A nanobody against the TnpV protein

The starting design was a 125-residue nanobody (VHH) that sat across a helical face of the TnpV protein from Eubacteriales and also reached toward its N-terminal stretch. All structures and effects on binding described here were computed predictions, not measurements.

Target sequence: MEITYRQVGDYLLPELELRSEEIRIIGKYGMLRRTYLKEYKPGWYQSMILTGKLDKHLADVEEQATIRFEQIVKQMKKAEGVTEELKNENQFVWIQKMNNIQARAMEIIGEELIFV

Starting nanobody: EVQLVESGGGLVQPGGSLRLSCAASGFPFRFYRIAWFRQAPGKEREGVSGILARSGSTYYADSVKGRFTISSDNAKNTVYLQMNSLRPEDTAVYYCARSILTSYGFLFPSGYSYWGKGTLVTVSS

Modelled complex:
């Protein structure tokens, strides 16, 4: 898997190079986890391939990361007052806060579940 | 421990050059994007340039295109900003920041969650 970005106006959009069949099977967190194991833990990666345990491991990480990401975003929105009322009062600020919350949540997911 | 350490700032005359460094440690560098931001006194932090560590793809604010060059040395986990033809309006504290897997604009501060402490660049005669 290769993750690249392209610019569309003021936004940088991620591009995934995996086929949609692979994305449906293991998801984005699973794909990141596989890439990390292959590049930073190659002995562990090869062991999981040889013993047939890789697919289950990647699916488990995908599920855990999905659940954990949603929990973290919910907690940060509550702590920082990011509500529908804020969205209605100042949509630009709401977007900025949501972007930052998601970025910080992804950092935590990486540290806790993907890059270990 | 995750660290981003900027260096290379200083005082330079208009038309001069400086090279800033952002030394990264404590995280898998190739999974991140790294960007330089700057903040002049009384102004909002603004994006300057960014790079995708994995692919080497680069991005620049219009105000610095042709004058600034961003690069990375992945073996040293370091990002560089070569600043040429410096102008007084380039005076600012320069920060490096990182982000993992986000779809939001490369040069928008809200898309970054981890920031260095900054290095001061002063362009003055």
């Amino acid at each position: 898997m290769e993750i690249t970005y392209r610019q569309v106006g003021d936004y940088l959009l991620p591009e995934l190079e995996l086929r949609s069949e692979e994305i449906r099977i293991i998801g984005k967190y699973g794909m990141l986890r596989r890439t990390y194991l292959k590049e930073y833990k190659p002995g562990w990666y090869q062991s999981m391939i040889l013993t047939g345990k890789l697919d289950k491991h990647l699916a488990d990480v995908e599920e855990q990361a999905t659940i954990r990401f949603e929990q973290i975003v919910k907690q940060m929105k509550k702590a920082e007052g990011v509500t529908e009322e804020l969205k209605n009062e100042n949509q630009f600020v709401w977007i900025q806060k949501m972007n930052n919350i998601q970025a910080r949540a992804m950092e935590i997911i990486g540290e806790e579940l993907i890059f270990v | 421990e995750v660290q981003l350490v900027e260096s290379g700032g200083g005082l330079v005359q208009p038309g001069g050059s400086l090279r800033l460094s952002c030394a990264a440690s404590g995280f898998p560098f190739r999974f991140y994007r790294i960007a330089w931001f700057r903040q002049a006194p009384g102004k909002e932090r603004e994006g300057v340039s960014g790079i995708l560590a994995r692919s080497g793809s680069t991005y620049y604010a219009d105000s610095v295109k042709g004058r600034f060059t961003i690069s990375s040395d992945n073996a040293k986990n370091t990002v560089y900003l070569q600043m040429n033809s410096l102008r007084p309006e380039d005076t600012a504290v320069y920060y490096c920041a990182r982000s993992i897997l986000t779809s939001y604009g490369f040069l928008f501060p809200s898309g970054y969650s981890y920031w260095g402490k900054g290095t001061l660049v002063t362009v003055s005669s």

Residues are numbered sequentially along each chain, not by an antibody scheme. In CDR1, Pro28, Phe31 and Tyr32 together covered a largely nonpolar target patch of Leu32, Thr35, Tyr36, Tyr40 and Phe115. In CDR3, Ile100 and Leu101 lay against target Met106, while Ser110 and Ser113 followed the target helix from Gln96 to Arg104. Salt bridges joined binder Arg30 and Arg54 to target Glu39, and binder Arg98 to target Glu107. Each trial was compared with the baseline, the best design up to that point.

The first trial considered Arg98Gln, which was predicted to worsen binding greatly. The CDR3 arginine had paired with target Glu107, and without it the nanobody could not be placed reliably. Glutamine can donate hydrogen bonds but is shorter and uncharged, so the salt bridge probably served as an anchor. Arginine stayed.

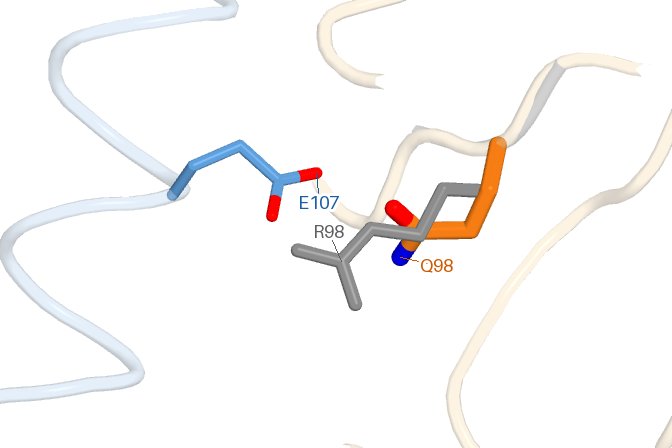
Arg98Gln laid onto the earlier pose beside target Glu107, with the old side chain gray, the new one orange and the target blue. Here and below, any dashes link polar atoms that lie close in one sampled model; a bond that most other predictions lack is treated as absent in the text.

The predicted effect of Ile100Phe on binding was positive. In CDR3, isoleucine had touched target Met106 and Phe115, with a backbone hydrogen bond to Glu107. Phenylalanine gave up that bond, kept both nonpolar partners and added target Leu32 and Gly110. Glycine leaves a hollow on a helix surface, which the broad ring plausibly filled. This design became the baseline.

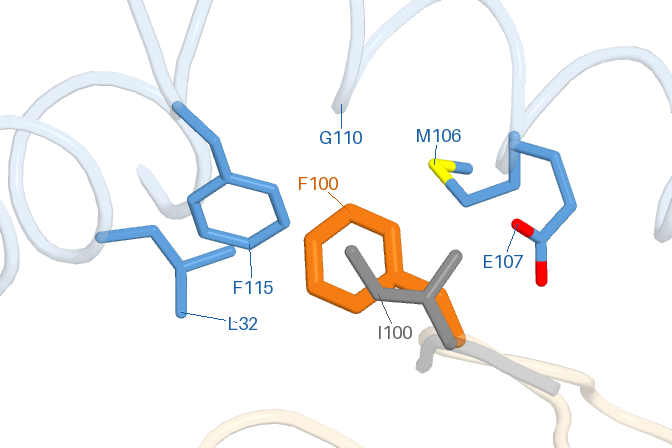
Ile100Phe with target Leu32, Met106, Glu107, Gly110 and Phe115.

Ser113Asn was assessed, and the computed verdict was neutral. Serine, late in CDR3, had rested on target Ala103 and Arg104, whereas asparagine only grazed Glu107. The nanobody shifted: its Phe100 left target Leu32, Met106 and Gly110 for Ala103, and the backbone of its Phe29 and Arg30 gained hydrogen bonds to target Tyr40. These exchanges may have cancelled out, and the baseline stood.

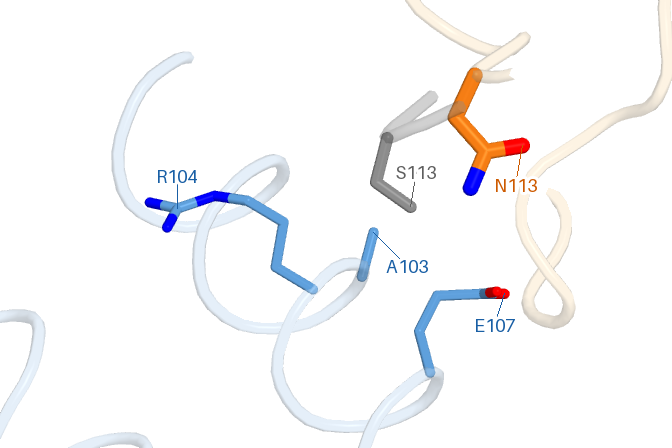
Ser113Asn with target Ala103, Arg104 and Glu107.

According to the model, Tyr32His likely diminished binding. Both rings lay against target Phe115 from CDR1. Elsewhere, binder Tyr114 gained contacts with target Glu107 and Glu111, but binder Leu101 and Ser113 parted from target Leu32 and Ala103, respectively. The smaller, more polar histidine may have been a poorer partner for a phenyl ring. Tyrosine was retained.

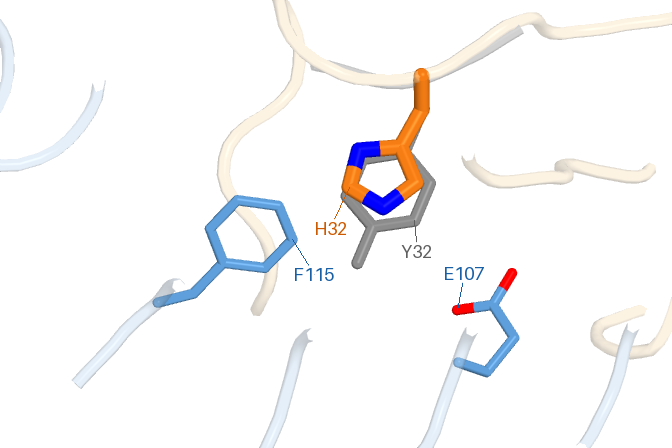
Tyr32His with target Glu107 and Phe115, the old binder laid onto the new pose.

Next came Ser110Asn, which was expected to leave binding about the same. Like serine, asparagine touched and hydrogen-bonded to target Gln96. The backbone hydrogen bonds from this CDR3 position to target Asn100 disappeared, as did the contact of binder Ser113 with target Ala103. The contacts did not explain why these losses cost so little. The change was not adopted.

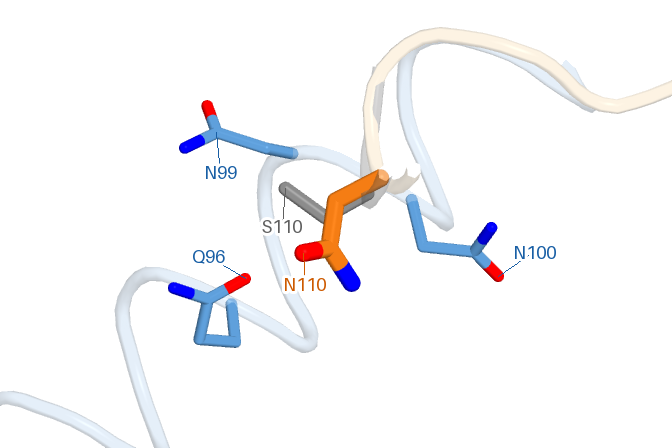
Ser110Asn with target Gln96, Asn99 and Asn100.

The modelled effect of Ser110His/Ser113Asp on binding was strongly negative. Both serines had fitted against the target helix, and the variant found no dependable placement. Histidine may have crowded target Gln96 and Asn100, or aspartate may have been repelled by target Glu107, but neither change was tried alone. Both were discarded.

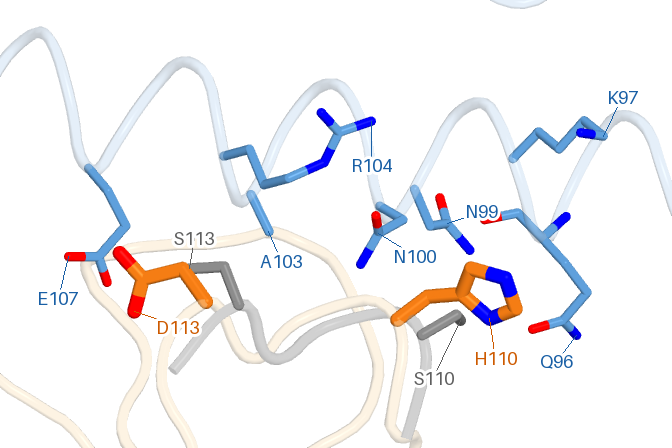
Ser110His/Ser113Asp laid onto the earlier pose, with target residues including Gln96, Asn100, Arg104 and Glu107.

For Thr102Leu/Gly111Thr, the computed verdict was a gain. In CDR3, Thr102 had lacked a steady partner, and leucine reached target Leu32. Binder Gly111 had brushed target Ala103, and threonine lightly touched Asn99 as well. Extra nonpolar contact or a stiffer loop could have helped, though the credit could not be divided. Both changes entered the baseline.

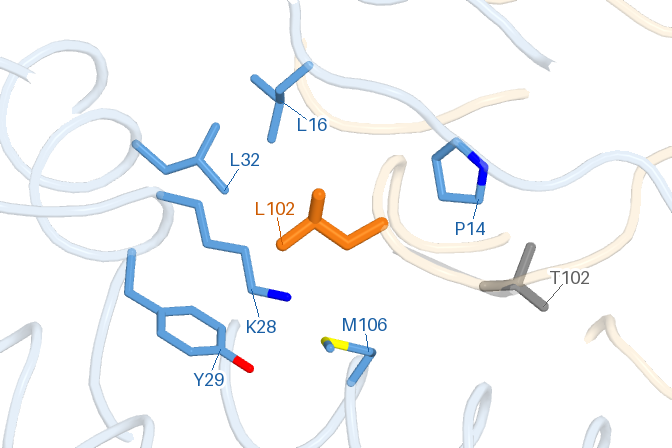
Thr102Leu with target residues including Lys28, Tyr29, Leu32 and Met106, the old binder laid onto the new pose.

By the model's account, Leu101Ile likely weakened binding. Leucine had lain on target Leu32, whereas isoleucine met target Ile3 and made a backbone hydrogen bond to Tyr5. Binder Arg33 also bonded to that tyrosine, and binder Leu102 reached target Lys28. The new contacts apparently did not make up for leaving the helical patch, and leucine stayed.

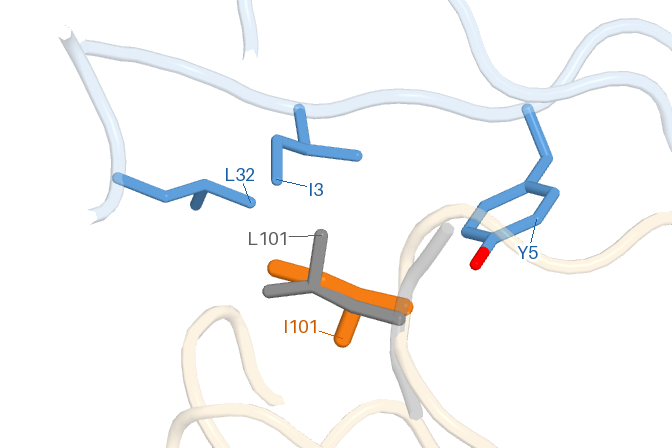
Leu101Ile with target Ile3, Tyr5 and Leu32.

The next trial considered Ala53Leu, which was predicted to improve binding. Neither side chain at this CDR2 position made lasting contact with the target, so the contacts offered no explanation. An indirect effect on loop shape was possible. The change was carried forward into the baseline.

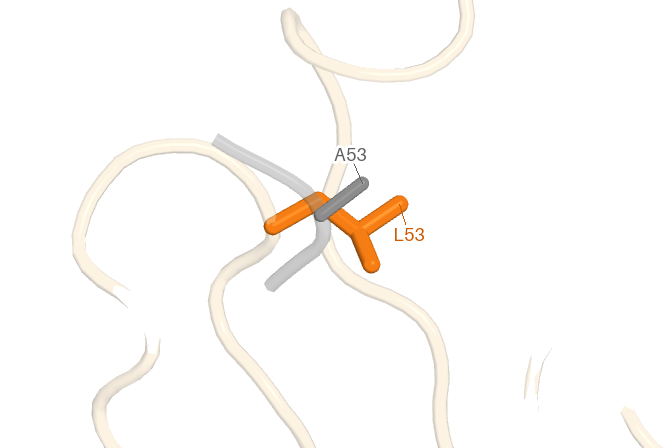
Ala53Leu, with no target residue near enough to be drawn.

The expected effect of Phe100Arg on binding was strongly negative. The ring had nestled among target Leu32, Met106, Gly110 and Phe115, but arginine lay on Ala103 instead. The nanobody moved, and its Tyr32 lost target Phe115. Burying a charge among nonpolar groups is costly, which probably made this site unsuitable for arginine. Phenylalanine remained.

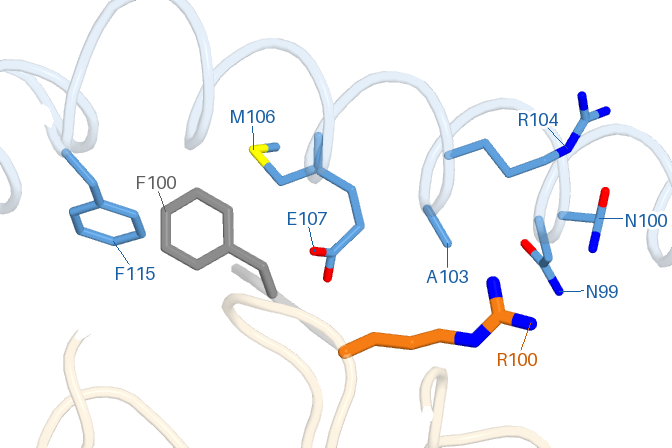
Phe100Arg with target residues including Ala103, Met106, Glu107 and Phe115.

Ser113Arg was assessed, and the predicted verdict was neutral. In this baseline, serine touched target Ala103 and Arg104 and hydrogen-bonded to Glu107. Arginine merely skimmed that glutamate and formed no salt bridge. Much as with asparagine, the pose shifted, moving binder Phe100 onto target Ala103 and Arg104 and bonding the backbone of binder Phe29 to target Tyr40. The rearrangement seemed to accommodate the longer side chain without benefit, and serine was kept.

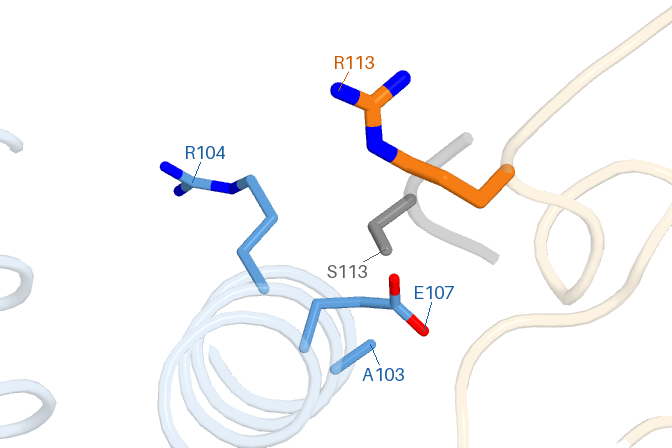
Ser113Arg with target Ala103, Arg104 and Glu107.

The model indicated that Leu101Ile, repeated on the current baseline, likely diminished binding. Leucine by now spanned target Lys28, Tyr29, Leu32 and Met106, of which isoleucine held only Leu32. Isoleucine is similarly hydrophobic but branches nearer the backbone, so both trials of this change suggested that shape mattered here. The baseline was unchanged.

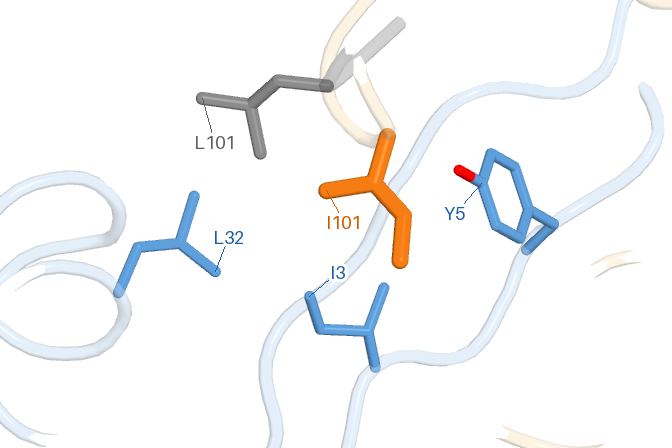
Leu101Ile with target Ile3, Tyr5 and Leu32, the old binder laid onto the new pose.

Then came Phe31Thr/Phe100Lys, which was predicted to worsen binding severely. Binder Phe31 had covered target Leu32, Thr35, Tyr36, Tyr40 and Phe115, sharing the leucine and phenylalanine with binder Phe100. With a small polar residue and a charged one in their places, no trustworthy arrangement emerged. Loss of nonpolar packing was the likely cause, although each change's share was unknown. Both rings were retained.

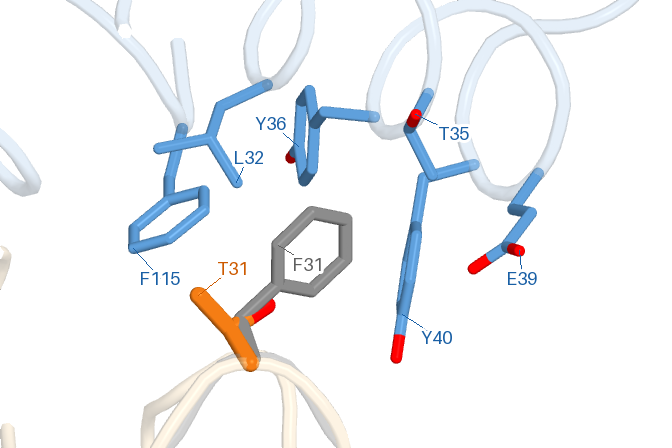
Phe31Thr laid onto the earlier pose, with target Leu32, Thr35, Tyr36, Glu39, Tyr40 and Phe115.

The computed effect of Thr111Asn/Ser113Thr on binding was strongly negative. Binder Thr111 had settled against target Asn99, while asparagine only brushed Asn99 and Ala103. Threonine at binder position 113 preserved serine's contacts and also pressed on target Glu107. Farther along the interface, binder Phe100 lost target Gly110, and binder Leu101 lost target Tyr29 and Met106. The pair may have disturbed the seating of CDR3, but neither could be singled out, and neither was kept.

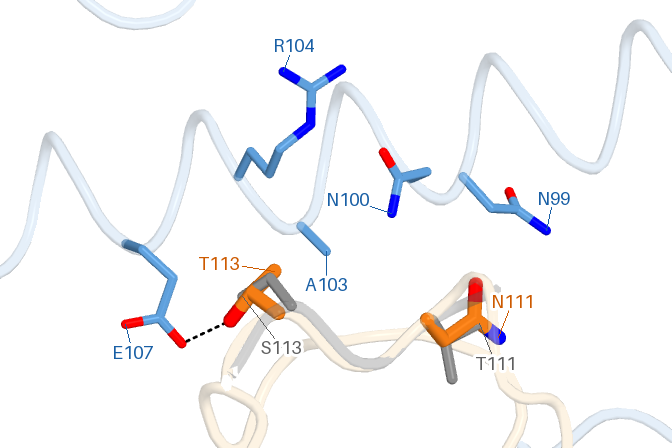
Thr111Asn/Ser113Thr with target Asn99, Asn100, Ala103, Arg104 and Glu107, the old binder laid onto the new pose.

For Leu102Tyr, the modelled verdict was a large loss. Leucine in this baseline rested on target Gln102 and Ala103. Tyrosine instead reached target Met1, Ile3, Leu16, Leu32 and Met106, while binder Leu101 lost target Tyr29 and Leu32, and binder Phe100 lost target Gly110. The bulky ring appeared to win its contacts at its neighbors' expense. Leucine stayed.

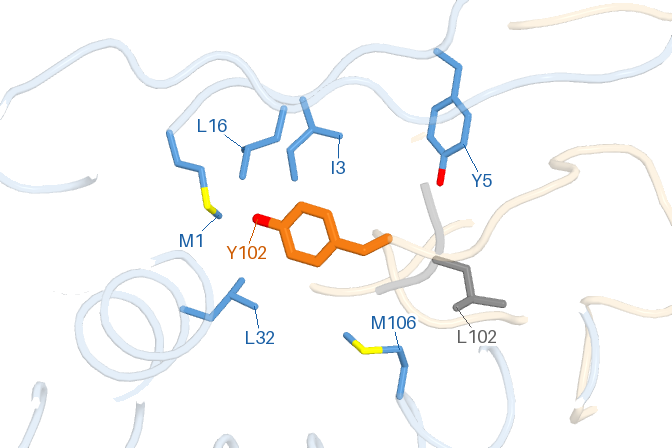
Leu102Tyr with target residues including Met1, Ile3, Leu16, Leu32 and Met106, the old binder laid onto the new pose.

According to the model, Tyr32Ile likely reduced binding sharply. Tyrosine had leaned on target Phe115, and isoleucine found no stable partner. Binder Phe27 gained target Glu111, but binder Phe100, Leu101 and Leu102 each lost some packing. As with the earlier histidine, gains elsewhere did not seem to compensate, and tyrosine remained.

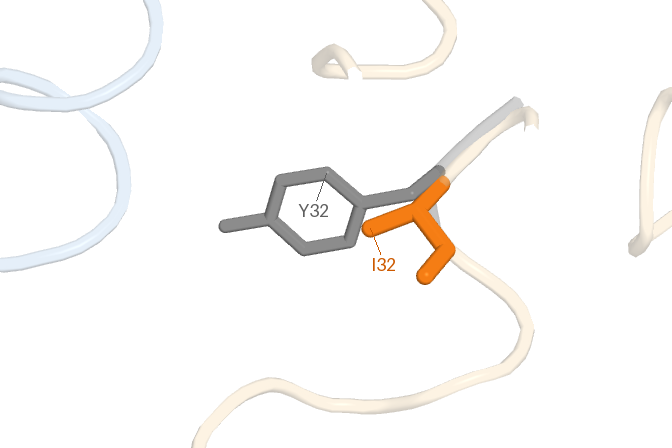
Tyr32Ile, the old binder laid onto the new pose, with no target residue near enough to be drawn.

The following trial considered Tyr32Val, which was expected to worsen binding greatly. Valine also failed to hold target Phe115, and binder Leu101, Leu102 and Ser110 lost their links to target Tyr29, Gln102 and Asn99, respectively. Histidine had kept the Phe115 contact with a milder penalty, suggesting that a ring mattered more here than hydrophobicity alone. The change was set aside.

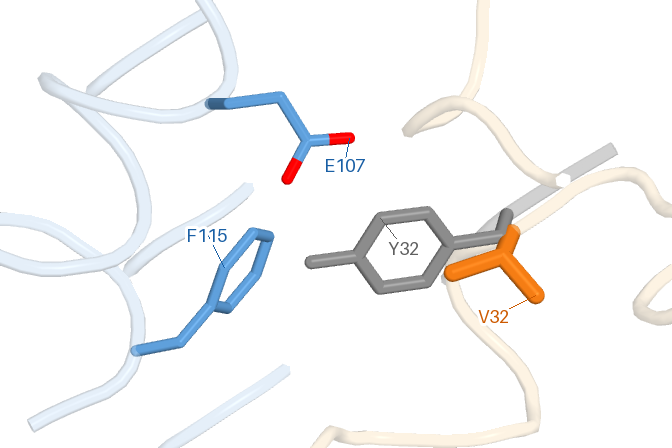
Tyr32Val with target Glu107 and Phe115.

The predicted effect of Ser99Ala on binding was negative. Both residues made only glancing contact with target Glu107, although binder Leu102 lost target Gln102. The serine hydroxyl may have helped shape CDR3, but its target contacts did not account for the result. Serine was retained.

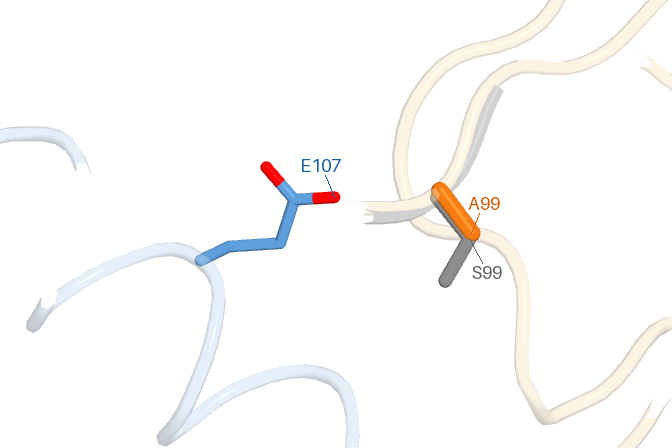
Ser99Ala with target Glu107, the old binder laid onto the new pose.

The best design overall carried Ala53Leu/Ile100Phe/Thr102Leu/Gly111Thr. It was predicted to bind far better than the starting design, and its interface was modelled with confidence.

Final nanobody: EVQLVESGGGLVQPGGSLRLSCAASGFPFRFYRIAWFRQAPGKEREGVSGILLRSGSTYYADSVKGRFTISSDNAKNTVYLQMNSLRPEDTAVYYCARSFLLSYGFLFPSTYSYWGKGTLVTVSS

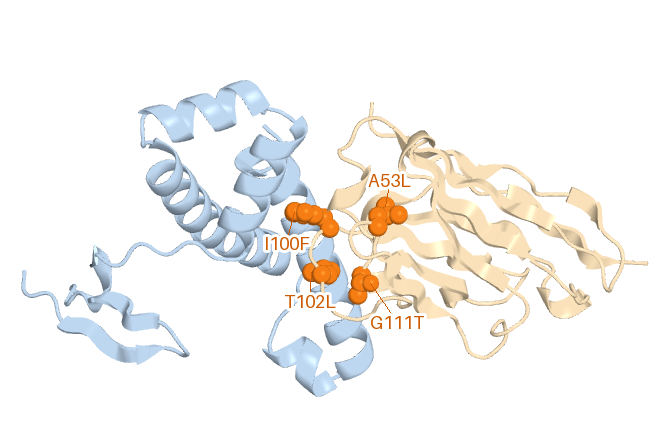
The whole final complex, with the target pale blue, the binder pale orange and the side chains that differ from the start as orange spheres.

The predictions favored a binder that covered the target's nonpolar surface around Leu32, Met106 and Phe115 with closely fitting side chains. On the binder, that meant phenylalanine at 100, tyrosine at 32 and leucine at 101 and 102, alongside Phe31, which was never changed alone. They also favored Arg98 opposite target Glu107, while binder Arg54 kept its salt bridge to target Glu39. Small hydroxyl-bearing binder residues, Ser110, Thr111 and Ser113, suited the helix from target Gln96 to Glu107, although 110 tolerated asparagine and 113 tolerated asparagine or arginine. Binder Leu53 and Ser99 were preferred despite little or no direct contact.

The predictions argued against removing the binder's charge at 98, introducing one at 100, replacing the tyrosine at 32, or placing isoleucine at 101 or tyrosine at 102. The pairs Ser110His/Ser113Asp and Thr111Asn/Ser113Thr were also disfavored. New contacts at the edge of the site brought no predicted gain when they loosened the central nonpolar packing.